Editing a nanobody against CheW

The target was the bacterial protein CheW: MSDITTLQYLTFALGEEVFALETGCVREVIELVPVTRIPKTPPFMRGVINLRGHAVPVVDLRIKFDMPTAHDTVNTCIIIVDVEVEGENCYMGAIVDSVREVFEMTSDQINPPPRMGTSIRADFIRGMGKQNEEFIMILDIGKVFSQEELALVLEKEGTEA

The starting nanobody, numbered sequentially like the target, was: QVQLQESGGGLVQAGGSLRLSCTVSGRISPPSTIGWFRQAAGKGREFVAAMRLLFGTTYHTDSVKGRFTISKDSAKNTMYLQMNSLKPEDTAVYYCAHHRSSGIDVDDEYYYNWGQGTQVTVSS

Predicted starting complex, target first:
């Protein structure tokens, strides 16, 4: 009984690829709601949503990862995650093509990230898992949101910054 | 379109048990929560319990915690509310409702699809 841990993962799709992130950072998942654009932000920064009276910045992962499909459908979801920005936790939204399920995976089932050239930066990827003969790319969601990009959005929302 | 139908209500003596069913027709997307609400005569609707379908977790208001259990049977597309140790104060029309988020909201304004309701009467 070595250092094997069991963690819960939320799987989702970007185009035809399956990704996952650890549920420990997931606040909730919602269907796509109207997004208020913020001028002069990168294309993947879709803007801000109103989540029960709170403004939550939203990143479009399909655009950030340069995926071929960026059309919103009835299946499009926003994954609300808790991330650390400049020493403080804040909520961020991630737009994905669909969410699939939540499943458990042990640490010995997770392999190092692939060395093959992908369009997705290697430091965004925590590892690779497998479920039902399907490979799943596990994201390090905290790395996906760069602090510089988040600071730009947070400054525009908060005039005090 | 999602349609919800409650059943299983009725008259029961205090201390008794009753199981309500919420049968779902139509597509429920993974980031959904099914909630149970109740409304006593002359009162507003109040939150009872909910299940986050994506995560399988459940939440209960304090007054029913330990007495009521929410569960599902995915093969029958049905959610259940098992009500034990019933009290006269539990007398109400019970509704199941659909929220298009994996979050838990106790305010009924966030639920868009509602069943017709089923009457539960607990005699003293």

Every structure here, and every gain, loss or lack of change, was estimated by computation rather than measured.

The first step was Y110N in CDR3, where the binder's Tyr110 had packed against the target's Arg52. The edit was predicted to diminish binding relative to the starting design, which remained the running best. Asn110 only grazed that arginine, and the salt bridge to it from the binder's Asp105 also disappeared. A short amide probably could not replace the broad face that an aromatic ring offers an arginine.

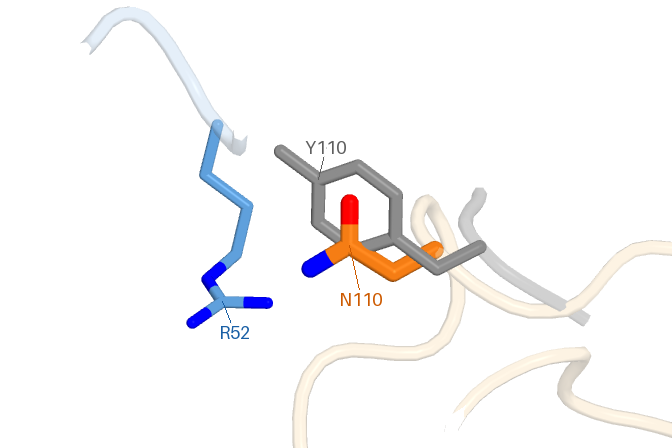
Y110N beside the target's Arg52, with the old side chain gray, the new one orange and target residues blue. Dashes in these pictures mark polar contacts in a single prediction; the text counts only contacts that most of the models share.

Next came L54M in CDR2. Leu54 had rested against the target's Leu10, Val29, Glu101 and Val102. The variant scored far below the running best and was dropped. It had no reliable pose from which to read contacts. Methionine is also hydrophobic, but longer and more flexible, so this patch may have depended on leucine's particular shape.

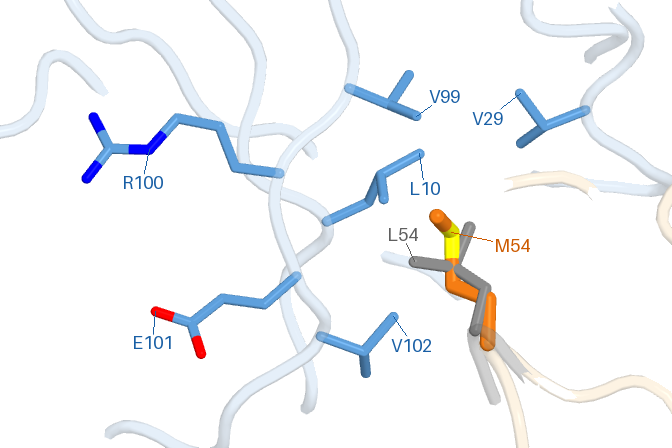
L54M with the target's Leu10, Val29 and Val99 through Val102.

P30E changed a CDR1 proline that lay against the target's Val99. Affinity was expected to be greatly reduced, and the proline stayed. The variant could not be placed with confidence. Plausibly the edit both loosened the loop and put a charge against a nonpolar side chain.

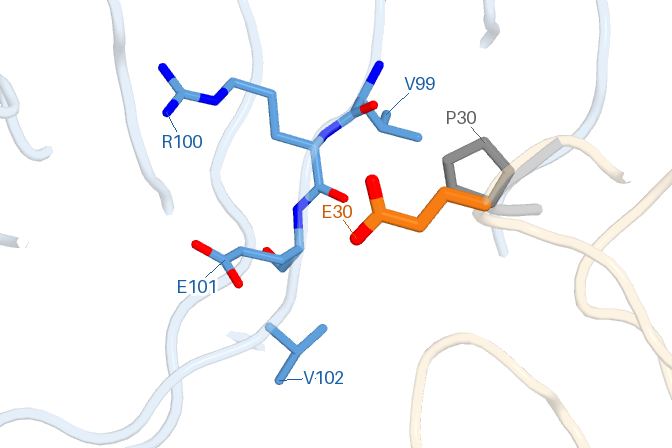
P30E, laid onto the earlier design's pose, with the target's Val99 through Val102.

Y110H returned to the tyrosine that packed on the target's Arg52. This step scored below the running best and was not kept. His110 made no lasting contact, and Asp105 again lost its salt bridge, although the binder's Ser29 gained packing on the target's Glu31. Together with the asparagine, this suggested that smaller polar side chains could not cover the arginine as tyrosine did.

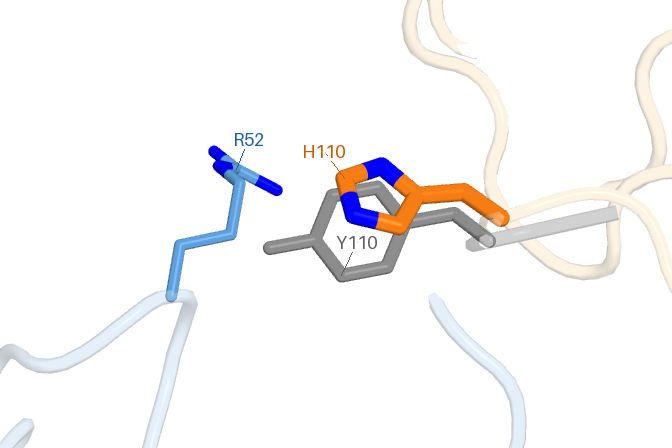
Y110H beside the target's Arg52.

S102N altered a CDR3 serine that packed on the target's Val29 and hydrogen-bonded to its backbone, including a backbone-to-backbone bond. The edit was predicted to diminish binding sharply and was discarded. No dependable pose emerged. Backbone pairing holds two chains close together, which likely left little room for anything larger than serine.

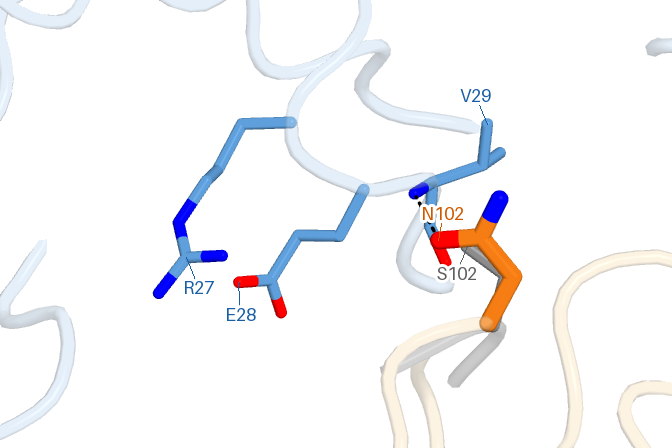
S102N with the target's Arg27, Glu28 and Val29.

One position earlier, S101T replaced a serine that hydrogen-bonded to the target's Glu28 and touched its Ile30. The threonine version was expected to reduce affinity, so serine was retained. Its pose was uncertain. Threonine keeps the hydroxyl, but its extra methyl group may have crowded the site or turned that hydroxyl away.

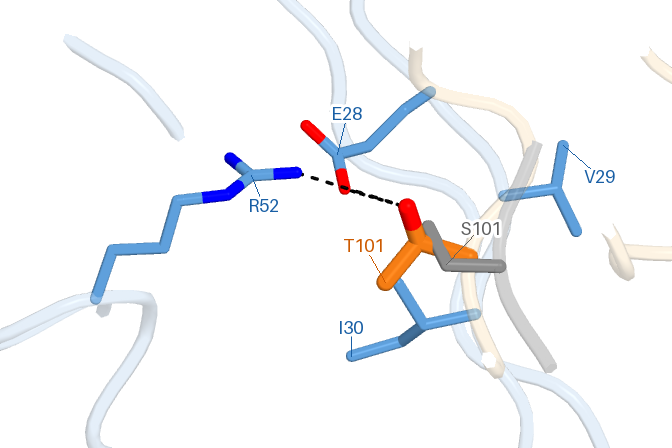
S101T with the target's Glu28, Val29, Ile30 and Arg52.

L54F put an aromatic ring in place of the leucine that touched the target's Leu10, Val29, Glu101 and Val102. It scored far below the running best, which stood unchanged. The model settled on no convincing arrangement, perhaps because the flat, bulky ring did not fit where leucine had.

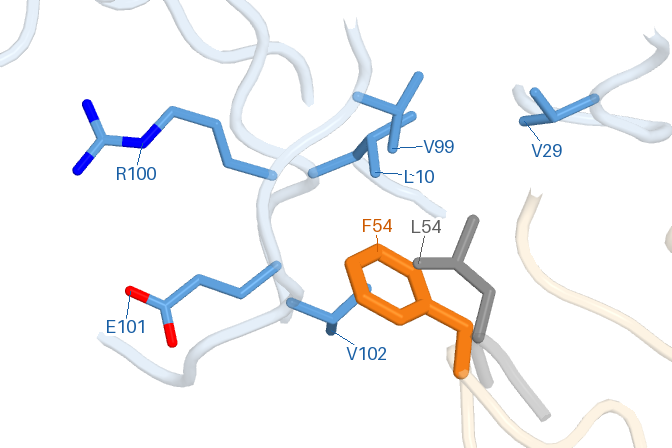
L54F with the target's Leu10, Val29 and Val99 through Val102.

L54V shortened the side chain on that same patch. This edit was predicted to diminish binding greatly and was also set aside. Again there was no trustworthy pose. With longer, bulkier and shorter hydrophobic residues all faring badly, the likely requirement was leucine's combination of reach and branching.

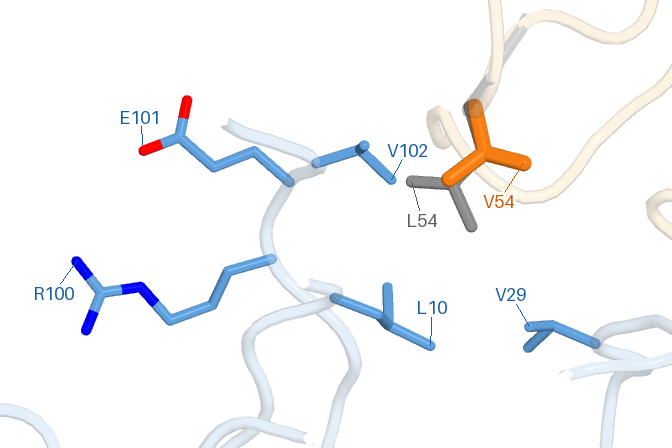
L54V, laid onto the earlier design's pose, with the target's Leu10, Val29, Arg100, Glu101 and Val102.

G103R added a side chain in CDR3, where Gly103 had only brushed the target's Glu28. The edit was expected to enhance affinity, and the variant became the running best. Arg103 packed against the target's Glu28 and Arg52. Elsewhere, the binder's Ser29, Leu54 and Phe55 gained contacts with the target's Glu31, Val99 and Val29, respectively. The extra packing apparently outweighed two costs: a like charge close to the target's Arg52, and loss of the Asp105 salt bridge. That bridge therefore seemed dispensable, and may not have been the main loss in the Tyr110 variants.

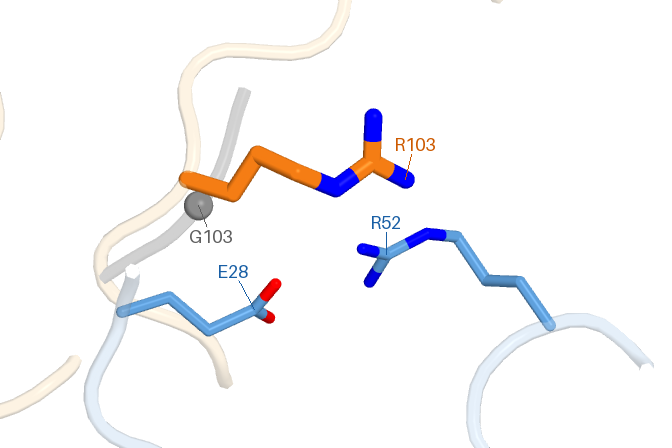
G103R with the target's Glu28 and Arg52.

I28L swapped a CDR1 isoleucine that had no steady contact with the target. It scored about level with the running best and was not carried forward at this step. Leu28 made no steady contact either, so exchanging these similar side chains probably left the interface much as it was.

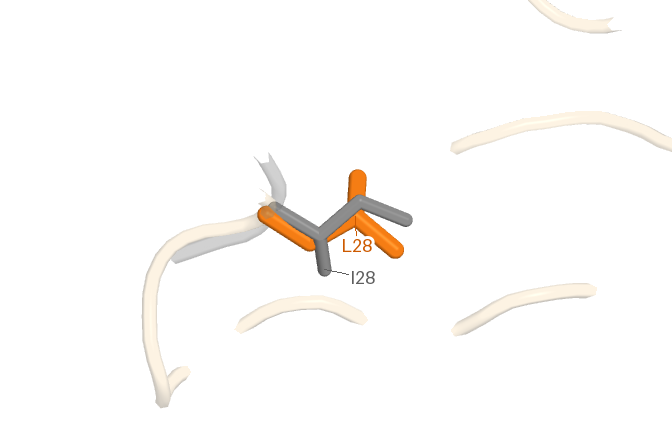
I28L, with no target residue close enough to be drawn.

P30L and P31L were then made together in CDR1. Pro30 had touched the target's Val99, and Pro31 its Val29, Ile30 and Cys77. The pair was predicted to diminish binding severely, and both prolines were kept. The variant had no reliable pose, and the loss could not be assigned to either edit. Since leucine preserves nonpolar character, the compact rings and their restraint on the backbone may have been what mattered, which would also fit P30E.

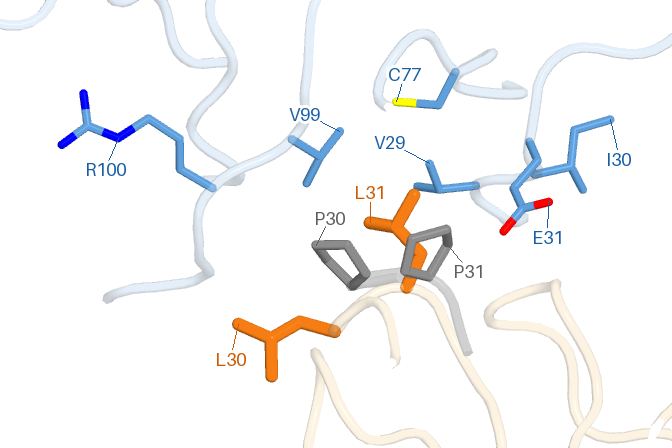
P30L and P31L with the target's Val29, Ile30, Glu31, Cys77, Val99 and Arg100.

S101H revisited the serine that hydrogen-bonded to the target's Glu28. The result scored far below the running best and was rejected. Its placement on the target was unresolved. Histidine can donate a hydrogen bond, but its ring was probably too large for a site that already disfavored threonine.

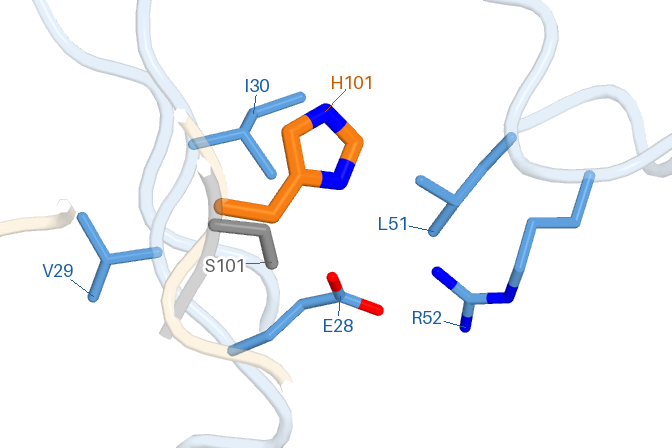
S101H with the target's Glu28, Val29, Ile30, Leu51 and Arg52.

S101G removed that serine's side chain, the partner of the target's Glu28, altogether. Affinity was expected to be much reduced, leaving the running best in place. Gly101 lacked the hydrogen bond and only skimmed the target's Val29. In CDR1, Ser29 lost its hydrogen bond and packing with the target's Glu31, and Pro31 lost contact with the target's Ile30. Smallness alone was evidently insufficient: the three replacements pointed to a need for a hydroxyl with minimal bulk.

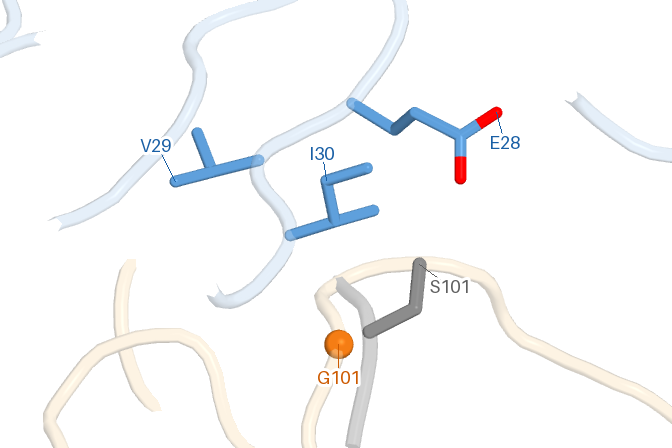
S101G with the target's Glu28, Val29 and Ile30.

R52S changed the binder's own Arg52, a CDR2 residue with no steady target contact. This step was predicted to boost binding and gave the new running best. Ser52 did not engage the target either, and the binder's Phe55 lost its contact with the target's Val29. The contacts did not explain the gain, though an indirect effect on the loop carrying Leu54 was possible.

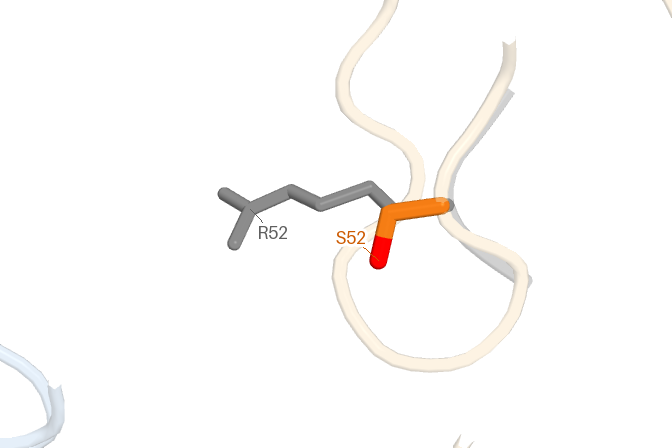
The binder's R52S, with no target residue close enough to be drawn.

Another step combined I28L in CDR1 with Y112D in CDR3. Neither Ile28 nor Tyr112 had touched the target consistently. The combination scored above the running best, and both edits were kept. Neither new residue made a steady contact, and the binder's Arg27 lost packing on the target's Val74, so the contacts again offered no explanation. I28L alone had been neutral, which hinted at Y112D, but that was before R52S, and Y112D was never tried by itself.

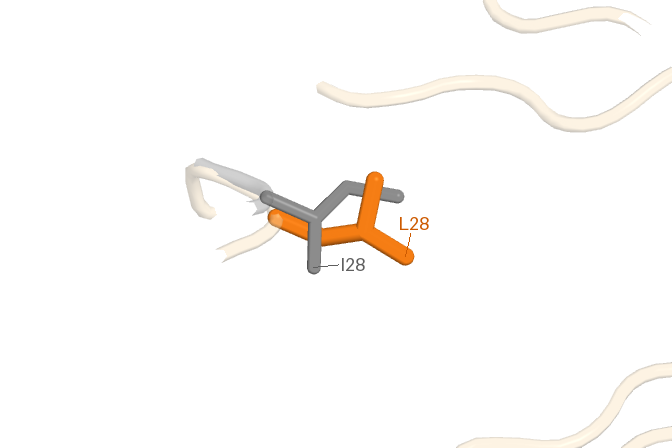
I28L, with no target residue near enough to be shown.

That variant was the overall best, carrying I28L, R52S, G103R and Y112D. It scored far above the starting design and had a confidently predicted interface.

Its sequence was: QVQLQESGGGLVQAGGSLRLSCTVSGRLSPPSTIGWFRQAAGKGREFVAAMSLLFGTTYHTDSVKGRFTISKDSAKNTMYLQMNSLKPEDTAVYYCAHHRSSRIDVDDEYYDNWGQGTQVTVSS

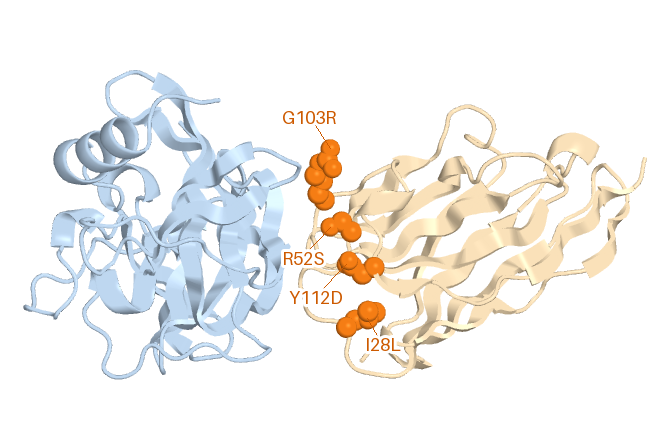
The whole final complex, with the target pale blue, the binder pale orange and side chains that differ from the start as orange spheres.

For a CheW binder, the predictions favored a close fit along the target's Glu28 to Glu31. In CDR3, that meant serine at 101 to hydrogen-bond with Glu28, serine at 102 to pair with the Val29 backbone, and arginine rather than glycine at 103 to pack on Glu28 and Arg52. The large ring of the binder's Tyr110 also suited that target arginine. On the largely nonpolar surface formed by the target's Leu10, Val29, Cys77, Val99 and Val102, they favored leucine at binder position 54 and the proline pair at 30 and 31.

The binder's Arg100 and Ser29 also held the target's Glu31, Arg27 hydrogen-bonded to its Asn75, and Phe55 packed on its Thr23 and Val102, but these residues were never varied. The predictions argued against extra bulk at 101 or 102, losing the hydroxyl at 101, reshaping Leu54, replacing the proline pair or shrinking Tyr110. The modelled gains came from filling the space at 103 and from edits outside the direct contacts, while the tightly fitted residues were best left alone.